The target is a carrier domain-containing protein from Micromonospora.

Target sequence: MTGLPEPTGLHEPVAAILRDEVLAAVLPGLDVQPTANLFESGADSLALIRLVNRANRVFEVEVDAAAFFQQPTSDVLTRLVVDQLQGGTGPGAAQ

Starting binder, the first template: SPLTKRQIEIFRNAFRNIPLLMLVKKYGDEKALIKEINELIEEVGEPFKPVARVFKEVAEEWYAAQ

Backbone model:
């Protein structure tokens, strides 16, 4: 952990679904650490847009895409999804 | 929910910092990149259609300047 507060019990299951249903679908064969910048790891801007679109569909949420683009890691995407599943506090938190 | 004008400009500035020549080479040429962005616009739902359209505008501006 990078010193952030301990995530809720949703973080691990969401991270697993993101890896298996979102990342694997958009970026097949990409194997990176959760903190690795996806843009520097081989994803391009089109892929990042596809990732947030698919995350919204798989989890039926609306993640803060601007926050993801500022730090495009799977760890950040996982946290954004968990935030939305728990009621959301960021921009675009409408259902 | 729709993106604000400020959020759209954040994406536009981010896209302007992309090394577009390298992206064009990845997809083959400028027409191929624009084709991929058009397909992306058709593929994604709201609120991401406007984001993909902004990306198209930035790519077209860059292409026109070459």
């Amino acid at each position: 952990m990078t010193g952030l507060p301990e995530p809720t019990g949703l973080h691990e299951p969401v991270a697993a679904i993101l890896r298996d249903e979102v990342l694997a679908a958009v970026l097949p064969g990409l194997d990176v650490q959760p903190t690795a910048n996806l843009f520097e790891s081989g994803a391009d801007s089109l892929a990042l847009i596809r990732l947030v679109n698919r995350a919204n569909r798989v989890f039926e949420v609306e993640v803060d895409a601007a926050a993801f683009f500022q730090q495009p890691t799977s760890d950040v995407l996982t946290r954004l999804v968990v935030d939305q599943l728990q009621g959301g506090t960021g921009p675009g938190a409408a259902q | 929910s729709p993106l604000t004008k400020r959020q759209i400009e954040i994406f536009r500035n981010a896209f302007r910092n992309i090394p577009l020549l390298m992206l064009v080479k990845k997809y083959g040429d400028e027409k191929a990149l624009i084709k991929e962005i058009n397909e992306l616009i058709e593929e994604v739902g709201e609120p991401f259609k406007p984001v993909a359209r902004v990306f198209k505008e930035v790519a077209e501006e860059w292409y026109a300047a070459q």

Every structure and every change in binding described here is predicted, not measured.

## Step 1: V44S

Binder Val44, in a loop, rests against target Asn53. Per the model, V44S probably impairs recognition of the target severely, so the template stays. The variant has no reliable bound position, perhaps because serine offers too little nonpolar surface.

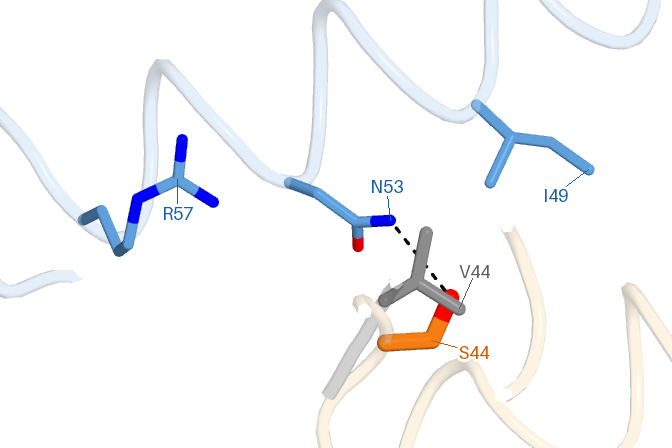
V44S with target Ile49, Asn53 and Arg57, showing the old side chain in gray, the new one in orange and target residues in blue. In every panel, a dashed line is a polar contact in that particular model; the discussion ignores those that don't recur across predictions.

## Step 2: V44K

Lysine now replaces the same valine beside target Asn53. The thing to know about V44K is that it greatly weakens the predicted interaction. No convincing complex emerges. Taken with serine, this suggests the loop prefers something compact and hydrophobic.

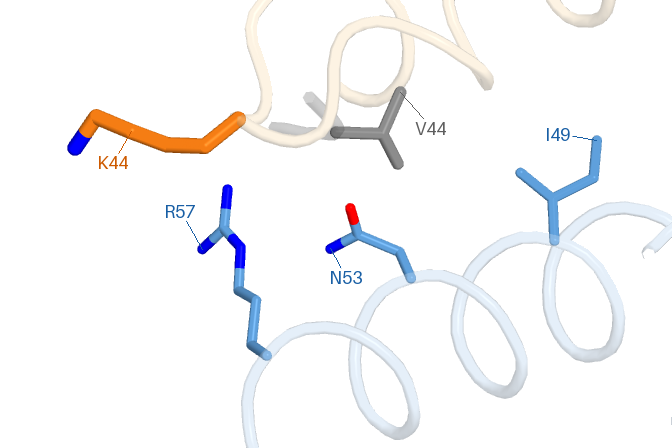
V44K laid onto the template's pose, near target Ile49, Asn53 and Arg57.

## Step 3: F48I

Phe48, in binder helix 4, lies against target Val52, Asn53, Asn56 and Ala65. Scoring F48I suggests far poorer binding. The binder's placement becomes uncertain. Isoleucine is still hydrophobic, but probably cannot span this patch as a flat ring does.

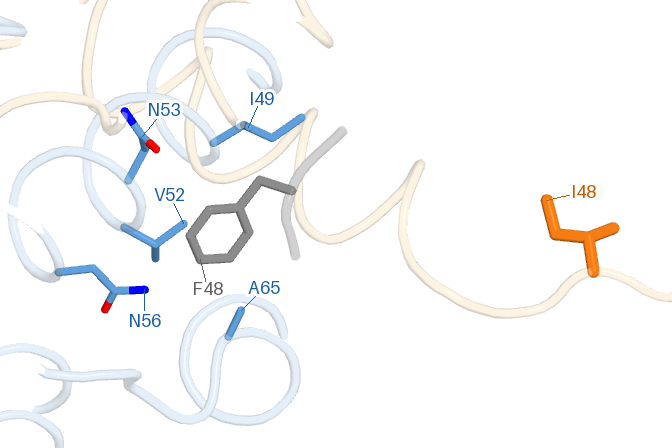
F48I laid onto the template's pose, near target Val52, Asn53, Asn56 and Ala65.

## Step 4: L40Q

Leu40, in binder helix 3, nestles among target Leu46, Ile49 and Arg50. The L40Q mutant is expected to bind far less avidly than the template. Its contacts cannot be assigned, but burying a polar amide against two hydrophobic side chains is likely costly.

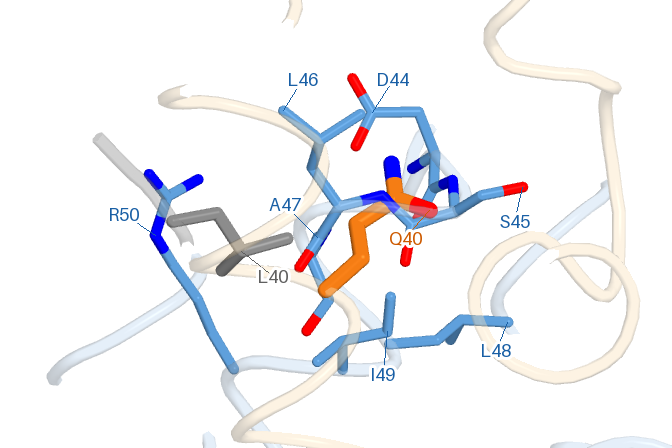
L40Q laid onto the template's pose, near target Leu46, Ile49 and Arg50.

## Step 5: E43D

Glu43, in binder helix 3, lies along target Arg50 and forms a salt bridge with it. In a word, the prediction for E43D is worse, and by a wide margin. No dependable pose results. Aspartate keeps the charge but is one carbon shorter, so reach may matter.

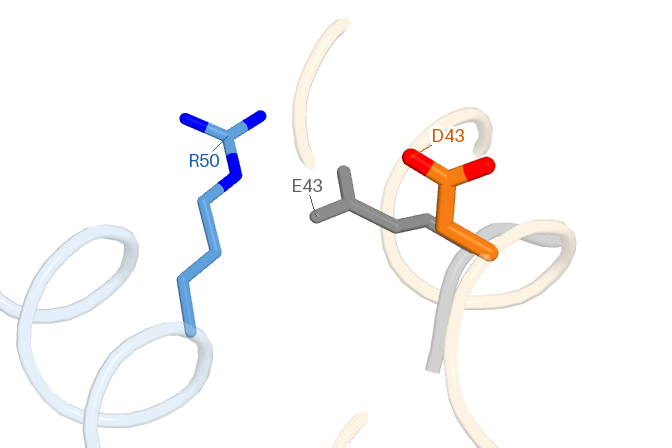
E43D with target Arg50.

## Step 6: L40S

Serine replaces binder Leu40 against target Leu46, Ile49 and Arg50. Here's the deal with L40S: it is predicted to bind worse, though the drop is smaller than with glutamine. The pose is again uncertain. Both polar replacements probably sacrifice leucine's hydrophobic fit.

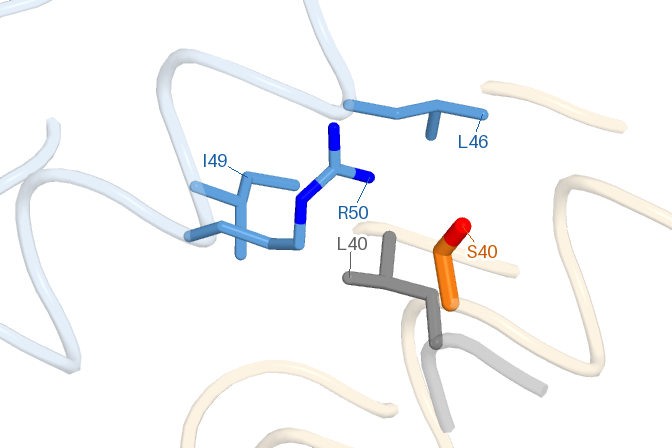
L40S with target Leu46, Ile49 and Arg50.

## Step 7: K26H

Lys26, in binder helix 2, makes a salt bridge with target Asp44. Per the model, K26H probably impairs recognition. The variant cannot be placed reliably, but histidine, shorter and mostly uncharged at neutral pH, is presumably a poorer partner for aspartate.

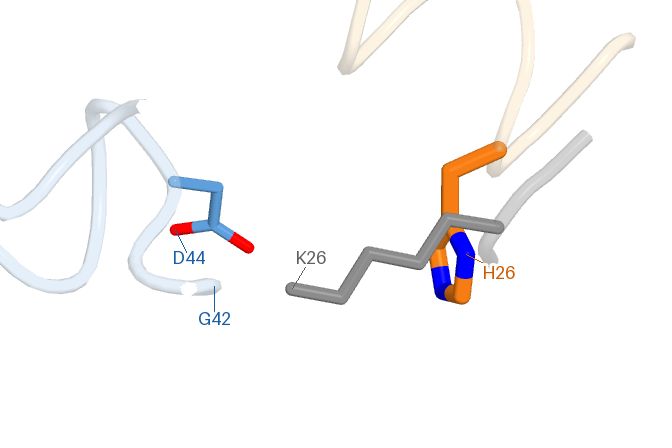
K26H with target Gly42 and Asp44.

## Step 8: F48Q

Glutamine replaces the binder ring that covers target Val52, Asn53, Asn56 and Ala65. The thing to know about F48Q is that it sharply weakens the modelled interaction. No trustworthy pose remains. Any hydrogen bonds glutamine might offer the asparagines seem a poor exchange for aromatic packing.

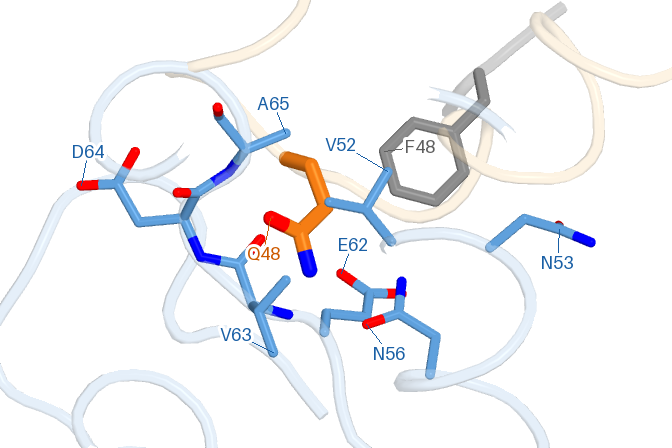
F48Q laid onto the template's pose, near target Val52, Asn53, Asn56 and Ala65.

## Step 9: I37V

Ile37, in binder helix 3, touches target Leu46. Scoring I37V suggests far better binding, and this variant becomes the template.

Val37 still meets target Leu46, while contacts appear elsewhere: binder Ile10, Ala14 and Pro19 reach target Ala66, Phe69 and Phe39, respectively. Removing one methyl group may let the whole binder settle differently, bringing helices 1 and 2 closer to the target.

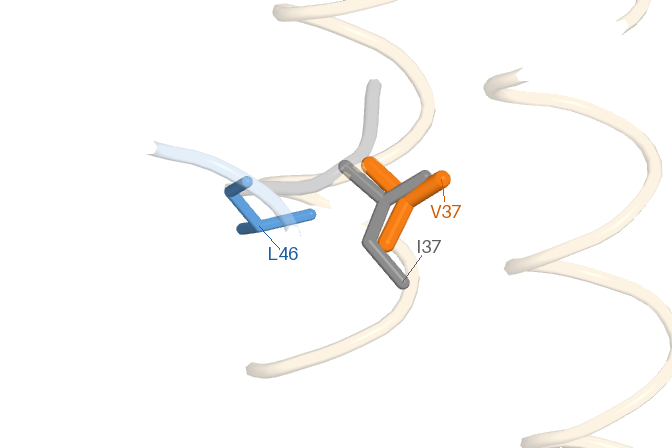
I37V with target Leu46.

## Step 10: F48E

Glutamate replaces binder Phe48 on the target patch around Val52 and Asn53. The F48E mutant is expected to bind far less avidly than the new template. Its pose is unresolved. It loses the ring, as isoleucine and glutamine do, and may also bury a charge.

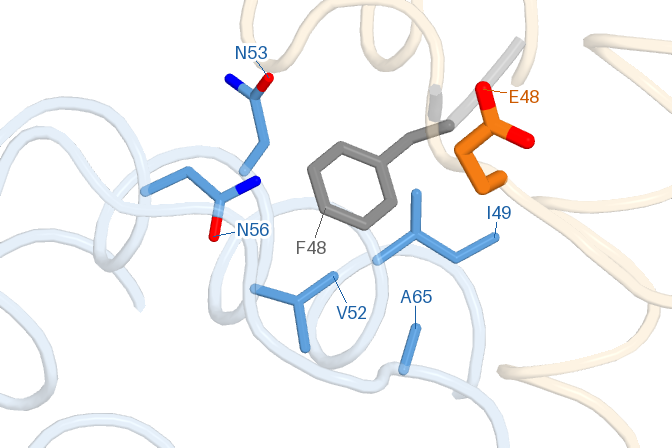
F48E laid onto the template's pose, near target Val52, Asn53, Asn56 and Ala65.

## Step 11: R6F

Arg6, in binder helix 1, only grazes target Gln70. Summed up briefly, the prediction for R6F is much worse. No clear binding position emerges, and so slight an original contact does not explain the loss.

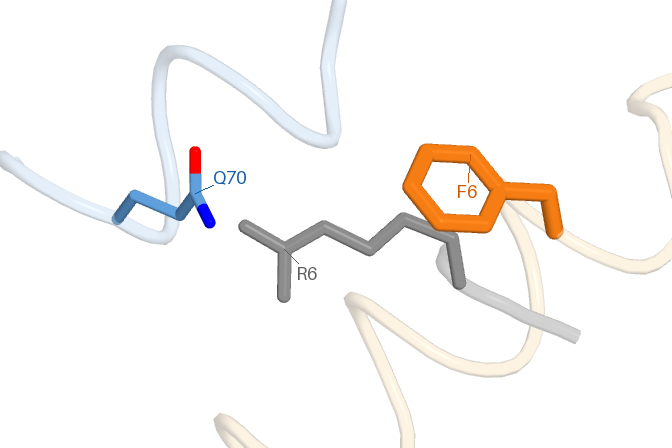
R6F with target Gln70.

## Step 12: G45D

Binder Gly45, in the loop before helix 4, hydrogen-bonds through its backbone to target Asn53. Here's the deal with G45D: it is predicted to bind far better, and it joins I37V in the template.

Asp45 keeps the backbone bond and adds a salt bridge to target Arg57. The backbone of binder Glu43 also bonds to that arginine, while binder Phe48 loses target Ala65. The new charge pair probably outweighs that loss.

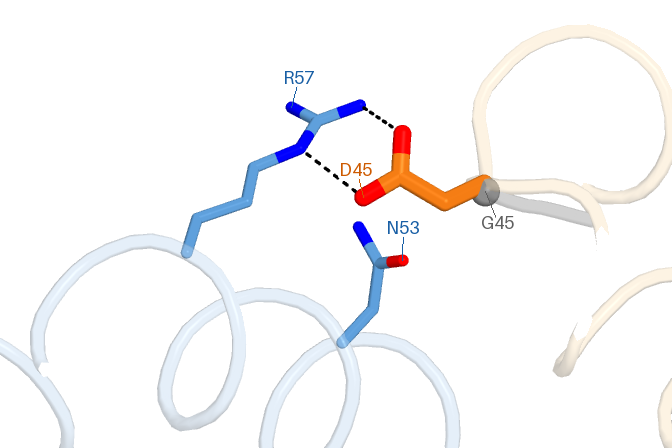
G45D with target Asn53 and Arg57.

## Step 13: L40W

Tryptophan replaces binder Leu40 among target Leu46, Ile49 and Arg50. Per the model, L40W probably impairs recognition severely. The complex is poorly defined, and the large ring may simply not fit. With glutamine and serine, this suggests the site selects for both size and hydrophobicity.

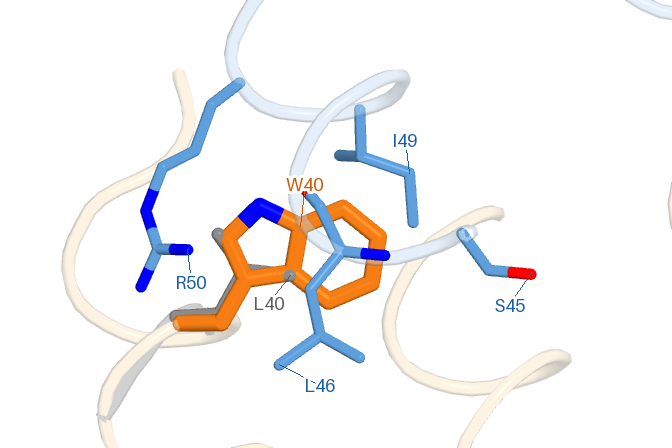
L40W laid onto the template's pose, near target Leu46, Ile49 and Arg50.

## Step 14: F11L

Phe11, in binder helix 1, contacts target Ala65, Ala66 and Phe69. The thing to know about F11L is that it strengthens the predicted interaction, so the template takes this edit too.

Leu11 keeps target Ala66 and Phe69 but gives up Ala65, which binder Phe48 and Val51 now touch. Binder Gln7 also gains a hydrogen bond to target Asp64. The smaller side chain may leave room for its neighbors to close in.

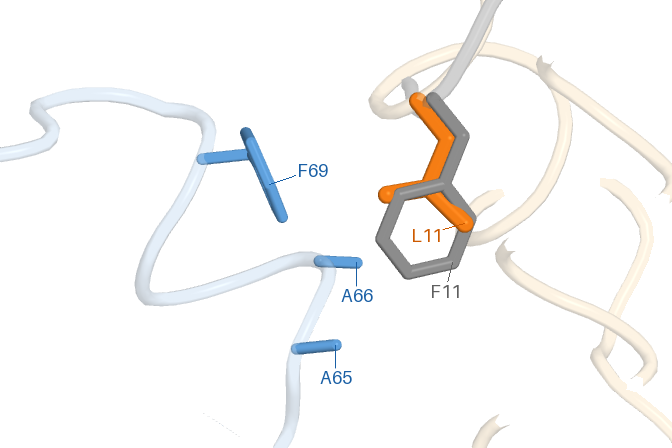
F11L with target Ala65, Ala66 and Phe69.

## Step 15: P19W

Pro19, in binder helix 2, sits against target Phe39. Scoring P19W suggests far poorer binding.

Trp19 touches target Phe39 and Ser45. Binder Leu3 gains target Ala66, and binder Glu36 gains target Leu46 and a salt bridge to Arg50. However, binder Gln7 loses its bond to target Asp64, and binder Ile10 leaves target Ala66 and Gln70. The bulky ring may shift the binder and unseat helix 1, at a cost the added contacts do not repay.

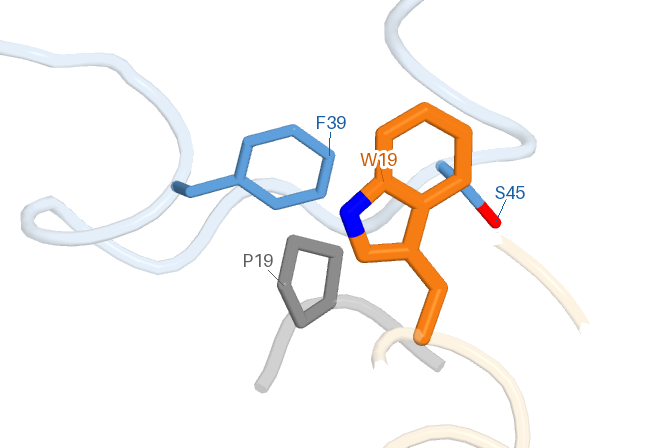
P19W with target Phe39 and Ser45.

## Step 16: V37K

In the current template, binder Val37 only brushes target Leu46. The V37K mutant is expected to bind far less avidly. It has no credible pose, so contacts offer little explanation. A long, charged side chain may be hard to accommodate where even isoleucine seems too large.

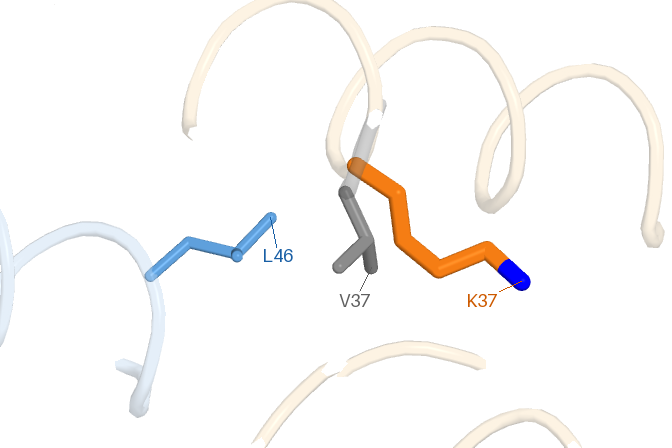
V37K with target Leu46.

## Step 17: I10T

Ile10, in binder helix 1, leans on target Ala66 and Gln70. In a word, the prediction for I10T is neutral, and the template keeps isoleucine. Thr10 touches both target residues, suggesting that a smaller branched side chain serves about equally well.

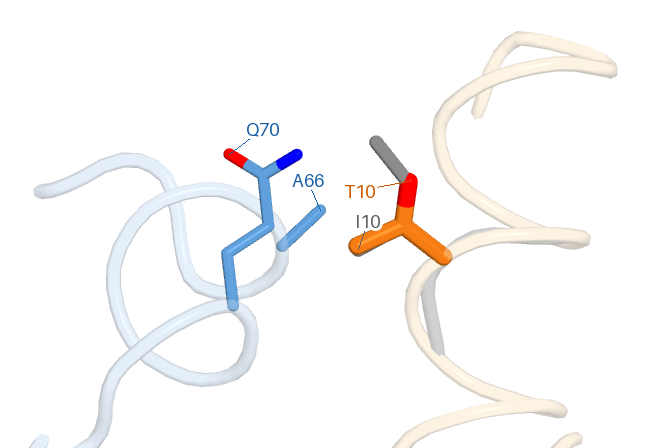
I10T with target Ala66 and Gln70.

## What this target wants

The best design carries I37V, G45D and F11L, and is predicted to bind far better than the start.

Final binder sequence: SPLTKRQIEILRNAFRNIPLLMLVKKYGDEKALIKEVNELIEEVDEPFKPVARVFKEVAEEWYAAQ

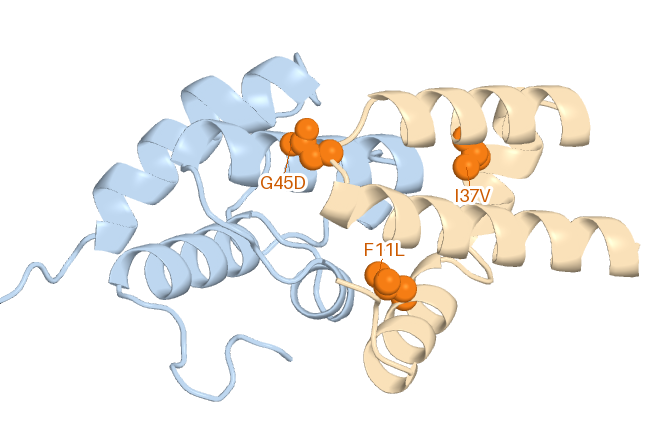
The final complex, with the target pale blue, the binder pale orange and the side chains changed by F11L, I37V and G45D as orange spheres.

The predictions favor a closely fitted hydrophobic center. The binder needs leucine at 40 against target Leu46 and Ile49, phenylalanine at 48 across target Val52, Asn53, Asn56 and Ala65, and valine at 44 beside target Asn53. Modestly smaller hydrophobic residues do better at binder positions 11 and 37, while position 10 accepts isoleucine or threonine.

Around that center, they favor complementary charges with enough reach: binder Lys26, Glu43 and Asp45 pair with target Asp44, Arg50 and Arg57, respectively.

They argue against polar or charged replacements at binder positions 37, 40, 44 and 48, losing the ring at 48, shortening the salt-bridging side chains at 26 and 43, and adding bulky aromatics at 6, 19 or 40.